# An antibody Fv against a winged helix regulator

The starting design is an antibody Fv that sits against a largely helical surface of a winged helix family transcriptional regulator from Lachnospiraceae.

Target sequence: MGKMLVISFKDDNDEKVFHEVVNLLEQYEFQDMKEIKYQPVLTFDNFVVDPQELSVKKDGRLLDFNYREFSLLYLLASHKGMVFKYDYLYEILWGDHYIQETNSNITSLVSGVRTMIEKDTKHPRYILTVRGIGYRFNASYSEST

Starting design: VH: QVQLQESGPGLVKPSETLSLTCTVSGFSGRGGIWHWVRQAPGKGLEWLGVINSLGSLLYNTPFTSRLTISVDTSKNQFSLKLSSVTAADTAVYYCAREIEGAYVHWGQGTLVTVSS VL: EIVLTQSPDFQSVTPKEKVTITCRASQSVSSYLHWYQQKPDQSPKLLIKHASTLQSGIPSRFSGSGSGTDFTLTINSLEAEDAATYYCQQSKSDLWTFGQGTKLEIK

Co-folded model of the target and the binder:
Amino acid sequence: MGKMLVISFKDDNDEKVFHEVVNLLEQYEFQDMKEIKYQPVLTFDNFVVDPQELSVKKDGRLLDFNYREFSLLYLLASHKGMVFKYDYLYEILWGDHYIQETNSNITSLVSGVRTMIEKDTKHPRYILTVRGIGYRFNASYSEST
Amino acid sequence: QVQLQESGPGLVKPSETLSLTCTVSGFSGRGGIWHWVRQAPGKGLEWLGVINSLGSLLYNTPFTSRLTISVDTSKNQFSLKLSSVTAADTAVYYCAREIEGAYVHWGQGTLVTVSS
Amino acid sequence: EIVLTQSPDFQSVTPKEKVTITCRASQSVSSYLHWYQQKPDQSPKLLIKHASTLQSGIPSRFSGSGSGTDFTLTINSLEAEDAATYYCQQSKSDLWTFGQGTKLEIK
């Protein structure tokens, strides 16, 4: 009888352990060793961002995120503090070549997400503007248990 | 100039897994948004699912338990696996590239027949 | 799920005539409605994106209009090569859906 072992590694803190396990297993010939990109559930304050369900919940209530809005929030919140430039965001989220006129697509998308997650959209606490460059998720937030 | 080409077995037995690959050429962007769409003989178009370059996946509701879409950027390929197939899964399968909600580039399609 | 209902299902038309195909959505899709042409044994081809924007390389006799729930594809001065099945598709909802199709034949 064959056996399967499935281990999920939640975040970058587990990366060292992941590589140690992979290195150990490479000493053996397994018929079917596959690496699948893991997308953990993210939390900040009272929000839960679940990539398996493609859902964002606030206090357990489902927010009306669409696929692109979800992709933006997940990208930013899974890389807290990293600045994502306008051209990168457009090309990833719309799948087309960036031109300066498409900045309005990005600012509209960010505005829509902010309306759903920020207490005051004029003074955002989660999705921060980097003037003239792009956006980042506030680095001060940590996962809660 | 972006070109998509489906490949895989044209015949699959009931209860087995249908497996297809879409090979992309002429695409040089940072991120593509890749869909699978199918069309049963004589019927309309049915969306199956999407994957983007971030790995975000969305499957059409009837397929959430049977469908797996993956991407291999090193080979400029993305793939479809549909498990536990029946005759109802007989269709022409298309891969397609989305731009702003519209399917701008389509593969030529490949007929997959589910039969004993 | 947003259901798209096309009308008519089938139409036999004379060359040079104006042809109108409608697509009605069960709830608003804003302008996120796209039109495709599919000839027998071929893949679909994008004609109109975002309700009214003509895709590059598509003849100007094709046009689209509408917003919200009611959309129209128009072919001004039909040509023989326009015999095909036409589909609308919405991208407002994450669950992308297509209309059932409208088949055009040339008399």

HC and LC mark the antibody's heavy and light chains, each numbered sequentially rather than by an antibody scheme. All structures and outcomes here are computed, and nothing has been measured.

HC Val50, HC Ser56, HC Leu58 and LC Asp94 gather around target Tyr67, while HC Asn52 hydrogen-bonds to target Tyr67 and Ser71. HC Leu54 rests on target Leu75 and Ile92. Salt bridges join HC Arg30 to target Asp87 and Glu91, and HC Glu98 to target Arg68. Each variant is compared with its parent, the best design up to that point.

## CDR-H2 beside target Tyr67

What does HC L57A do?

Prediction: The edit is computed to be strongly favorable, and this variant becomes the parent. Leucine and alanine both merely graze target Leu54 and Tyr67, so the contacts do not explain the gain. An effect on the loop's shape is one possibility.

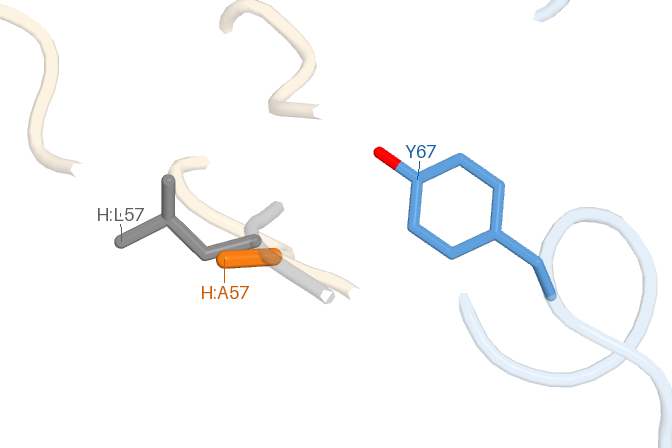
HC L57A near target Tyr67, with the old side chain gray, the new one orange and the target blue. Only one of the repeated predictions is pictured each time, with dashes for its possible hydrogen bonds; the text counts only contacts that most of the models share.

What about a charge at the same position, HC A57E?

Prediction: Glutamate is computed to be strongly unfavorable, so alanine stays. Contact with target Leu54 and Tyr67 remains marginal and offers no explanation. The carboxylate may lose some water without gaining a partner.

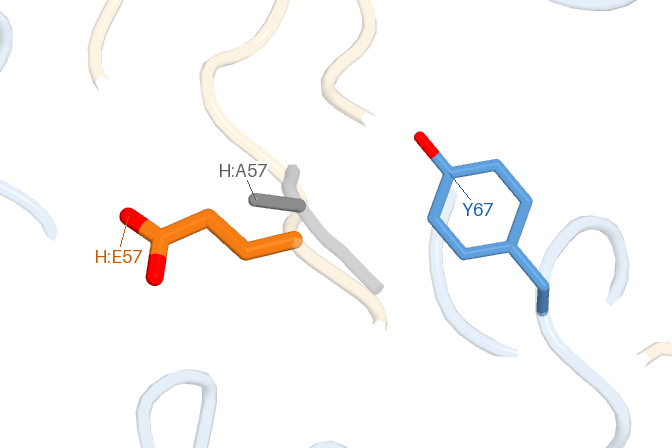
HC A57E beside target Tyr67.

## CDR-H1 and CDR-H2 along the helices

How does HC G31N fare?

Prediction: It is computed to be highly unfavorable and is dropped. The CDR-H1 glycine skims target Glu91, Ile92 and Gly95, whereas the asparagine variant cannot be placed reliably. Space may be tight, or the loop may need glycine's backbone freedom.

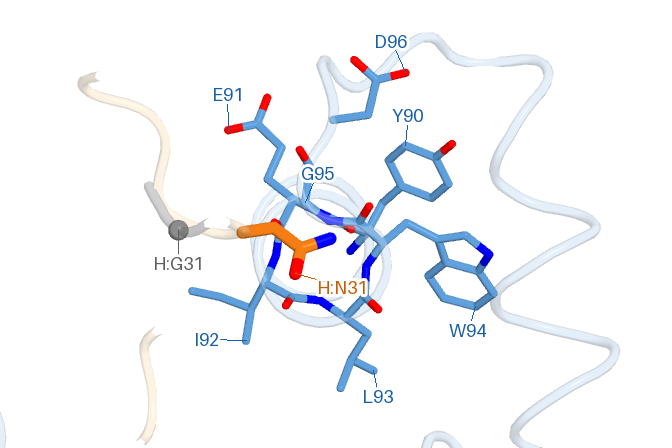
HC G31N laid onto the parent's pose, with target residues Tyr90 through Asp96.

What follows from HC N52W?

Prediction: This edit is computed to be unfavorable by a wide margin, and the parent stands. Asparagine hydrogen-bonds to target Tyr67 and Ser71, while tryptophan leaves the complex without a dependable pose. A bulky ring probably cannot reproduce that compact polar fit.

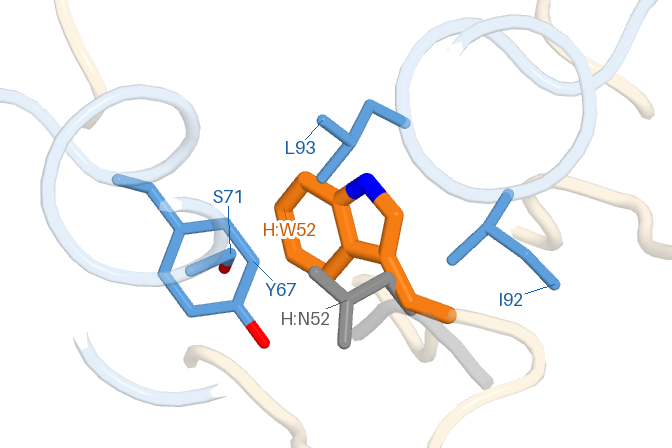
HC N52W with target Tyr67, Ser71, Ile92 and Leu93.

And lysine in place of leucine, HC L54K?

Prediction: The swap is computed to be strongly unfavorable, so leucine remains. Its side chain lies against target Leu75 and Ile92, and it makes a backbone hydrogen bond with target Gln39. The lysine variant's placement is uncertain, but burying a charge on this hydrophobic patch would likely be costly.

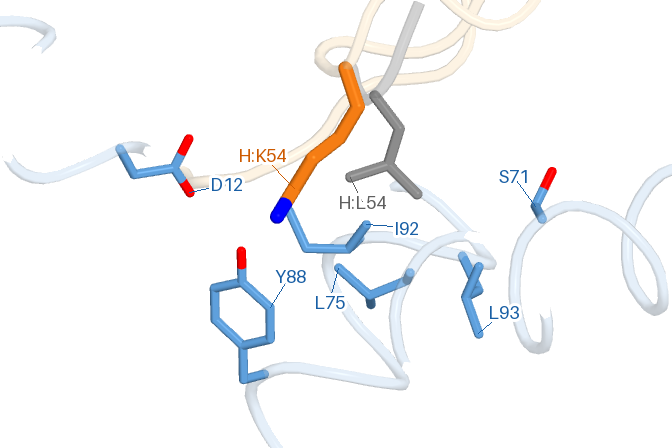
HC L54K laid onto the parent's pose, near target Ser71, Leu75, Tyr88 and Ile92.

What happens with the pair HC I33K/V50I?

Prediction: Together they are computed to be unfavorable, and neither is kept. HC Ile50 touches target Tyr67 as valine does. HC Lys33 retains isoleucine's contacts with target Trp94 and Gly95 but brings positive charge near target Arg68. Repulsion is plausible, though the edits' effects cannot be separated.

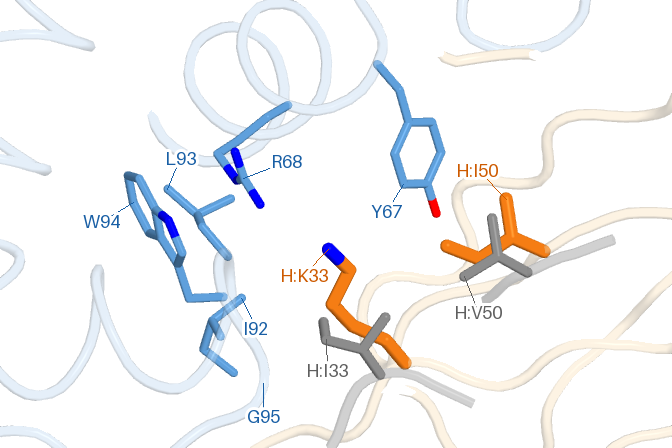
HC I33K/V50I with target Tyr67, Arg68, Trp94 and Gly95.

How does the interface respond to HC G31S?

Prediction: Serine is computed to be unfavorable, so glycine stays. Serine rests against target Ile92, which glycine only brushes, yet the added contact does not pay. Since asparagine costs more still, this position seems to prefer having no side chain.

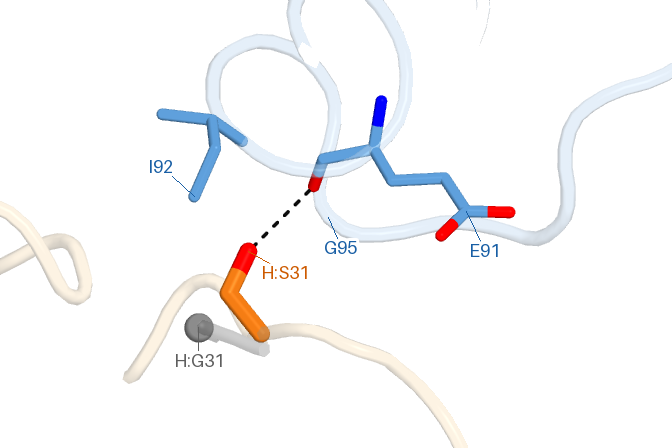
HC G31S beside target Glu91, Ile92 and Gly95.

## CDR-H3 and the surroundings of target Tyr67

What does HC E100V/G101D do in CDR-H3?

Prediction: The pair is computed to be favorable, and both edits enter the parent. HC Glu100 hydrogen-bonds to target Tyr90 but sits near the likewise negative target Asp96. Valine gives up that bond, lies against target Trp94 and Asp96, and bonds backbone to backbone with that tryptophan. HC Asp101 forms a salt bridge with target Arg68, where glycine has no lasting contact.

Elsewhere, HC Ser53 gains a backbone hydrogen bond with target Lys37, and HC Leu54 meets target Ser71. Better placement of negative charge may explain the gain, but neither edit can be credited alone.

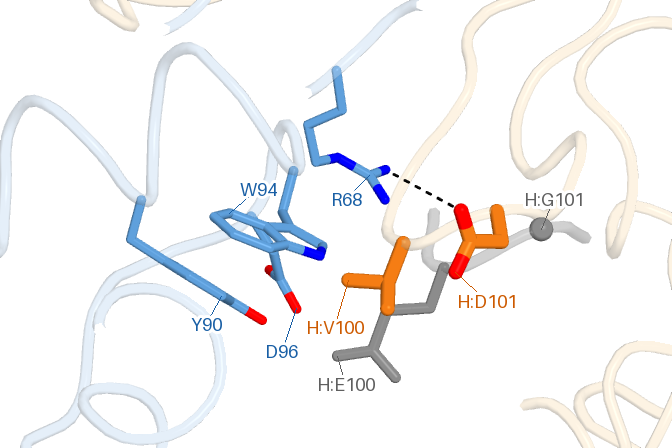
HC E100V/G101D with target Arg68, Tyr90, Trp94 and Asp96.

What about HC I99M next door?

Prediction: The edit is computed to be roughly neutral, and isoleucine is retained. Both side chains lean on target Asp96, suggesting that this contact does not depend on branching.

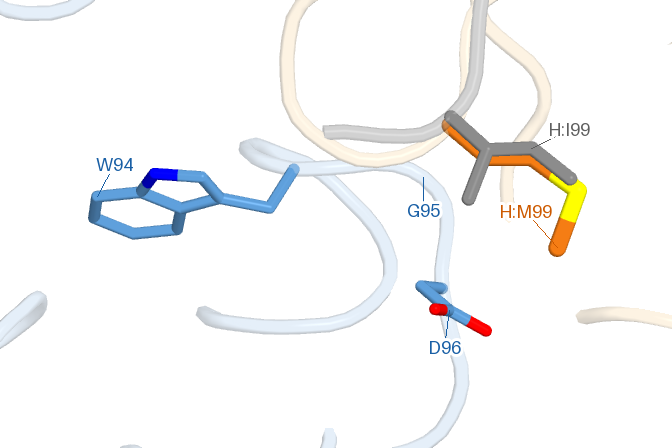
HC I99M near target Trp94, Gly95 and Asp96.

How does an aromatic ring fare in CDR-H2, with HC L58Y?

Prediction: Tyrosine is computed to be unfavorable and is set aside. It contacts target Leu54 and Tyr67 just as leucine does, so the partners alone give no reason. The smaller, wholly nonpolar side chain may fit them better.

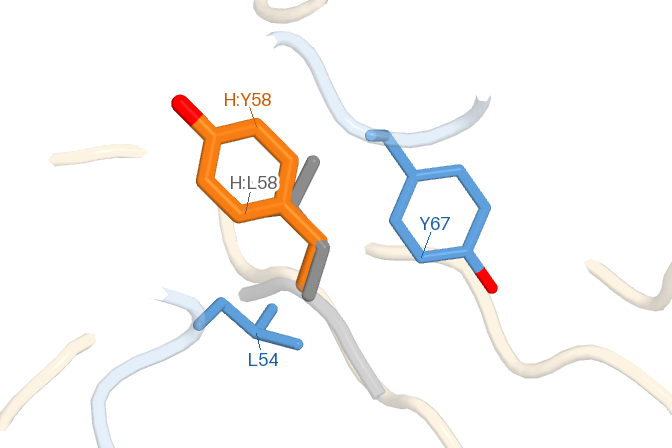
HC L58Y with target Leu54 and Tyr67.

What comes of editing two loops with HC N52M/I99Y?

Prediction: The combination is computed to be highly unfavorable, leaving the parent unchanged. No trustworthy pose shows whether tyrosine keeps isoleucine's contact with target Asp96. Methionine lacks the amide that bonds to target Tyr67 and Ser71, a loss shared with HC N52W, but either edit could be responsible.

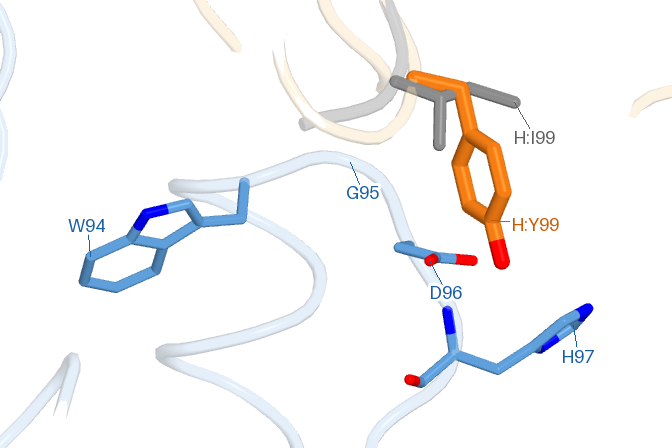
HC I99Y laid onto the parent's pose, with target Trp94 through His97.

## The CDR-H2 turn and CDR-H1

What is the effect of HC S56L?

Prediction: Leucine is computed to be favorable and is carried forward. Serine touches target Tyr67 and makes a backbone hydrogen bond with it. Leucine keeps that bond and reaches target Pro51, Leu54, Phe70, Ser71 and Tyr74, while HC Gly55 gains a backbone hydrogen bond with target Gln39. Covering this mostly hydrophobic surface probably supplies the benefit.

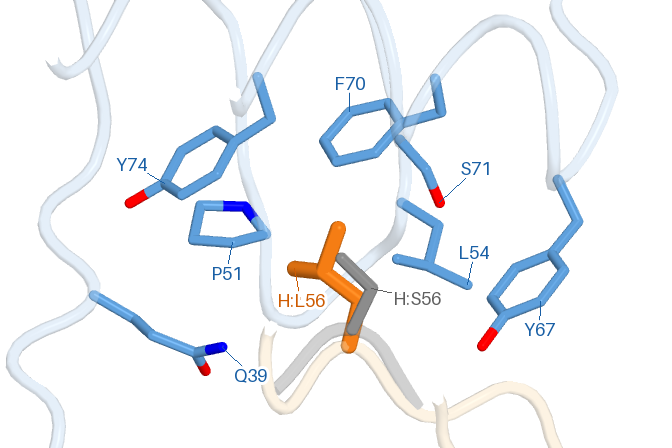
HC S56L among target Gln39, Pro51, Leu54, Tyr67, Phe70, Ser71 and Tyr74.

Beside that leucine, what does HC A57I do?

Prediction: It is computed to make little difference, so alanine stays. Alanine grazes target Leu54, and isoleucine also brushes target Tyr67. Small size alone therefore seems not to explain alanine's earlier advantage over leucine, although the parent has since changed.

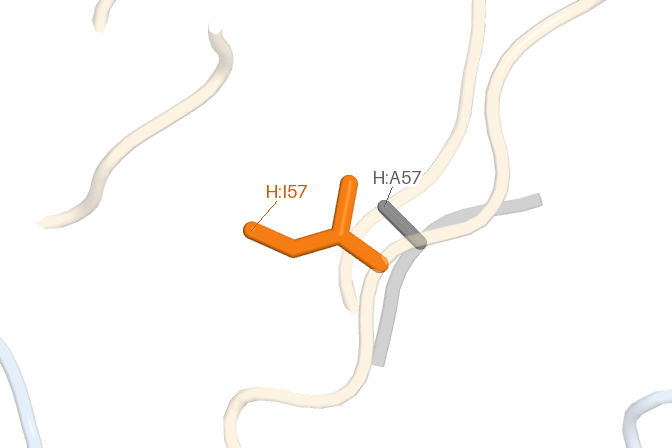
HC A57I, with no target residue close enough to draw.

How does HC R30Y/G55L compare?

Prediction: The variant is computed to be about level with the parent and is not adopted. Tyrosine loses arginine's salt bridges with target Asp87 and Glu91 but spreads across target Asp87, Tyr88, Glu91 and Ile92. HC Leu55 preserves glycine's backbone bond with target Gln39.

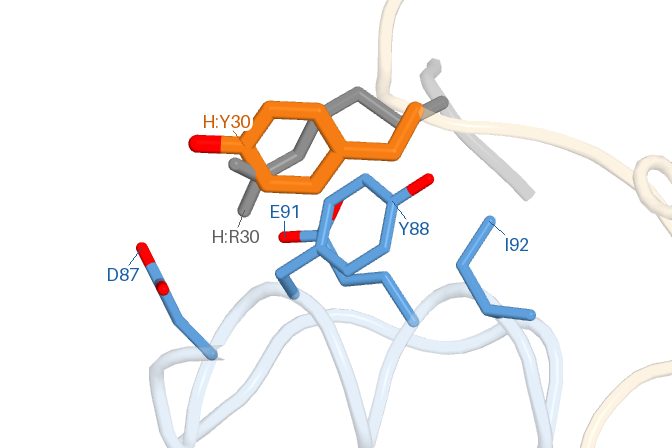
HC R30Y from the paired variant, with target Asp87, Tyr88, Glu91 and Ile92.

And HC R30Y by itself?

Prediction: Alone, it too is computed to be about neutral, and arginine remains. Tyrosine covers the same patch and hydrogen-bonds to target Asp87, perhaps offsetting the lost salt bridges. By comparison, HC G55L appears to contribute little either way.

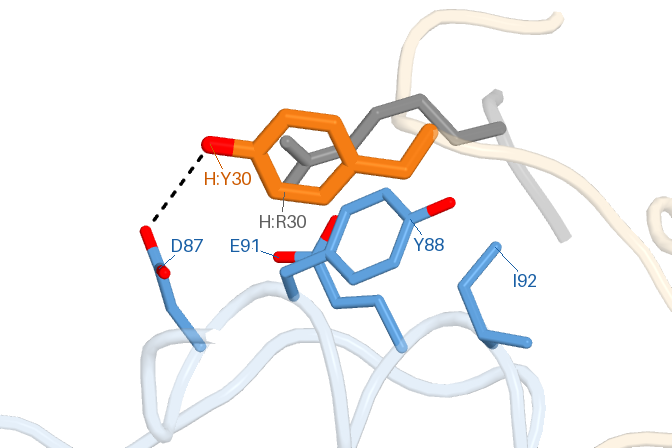
HC R30Y alone, with target Asp87, Tyr88, Glu91 and Ile92.

## The whole interface

The best design overall carries HC S56L/L57A/E100V/G101D. It is computed to be far more favorable than the start, and its interface is modelled with confidence.

Final design: VH: QVQLQESGPGLVKPSETLSLTCTVSGFSGRGGIWHWVRQAPGKGLEWLGVINSLGLALYNTPFTSRLTISVDTSKNQFSLKLSSVTAADTAVYYCAREIVDAYVHWGQGTLVTVSS VL: EIVLTQSPDFQSVTPKEKVTITCRASQSVSSYLHWYQQKPDQSPKLLIKHASTLQSGIPSRFSGSGSGTDFTLTINSLEAEDAATYYCQQSKSDLWTFGQGTKLEIK

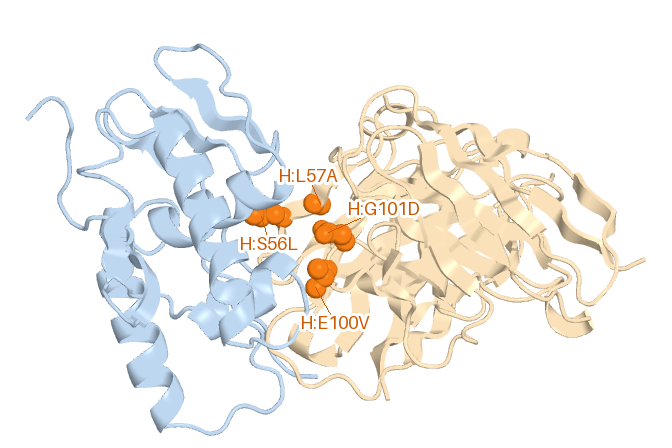
The final complex, with the target pale blue, the binder pale orange and side chains that differ from the start as orange spheres.

The predictions favor a CDR-H2 that combines a compact polar anchor with aliphatic cover: HC Asn52 bonding to target Tyr67 and Ser71, and leucines at HC 54, 56 and 58 on the nearby hydrophobic surfaces. In CDR-H3 they favor HC Val100 and Asp101 as a pair, placing a nonpolar group by target Trp94 and Asp96 while another acid joins HC Glu98 at target Arg68. HC 31 does best as glycine, HC 30 accepts arginine or tyrosine, and HC 57 accepts alanine or isoleucine.

They argue against replacing HC Asn52 with a bulky side chain, enlarging HC Gly31, or putting lysine at HC 54, glutamate or leucine at HC 57, or tyrosine at HC 58. More tentatively, they favor keeping positive charge away from target Arg68.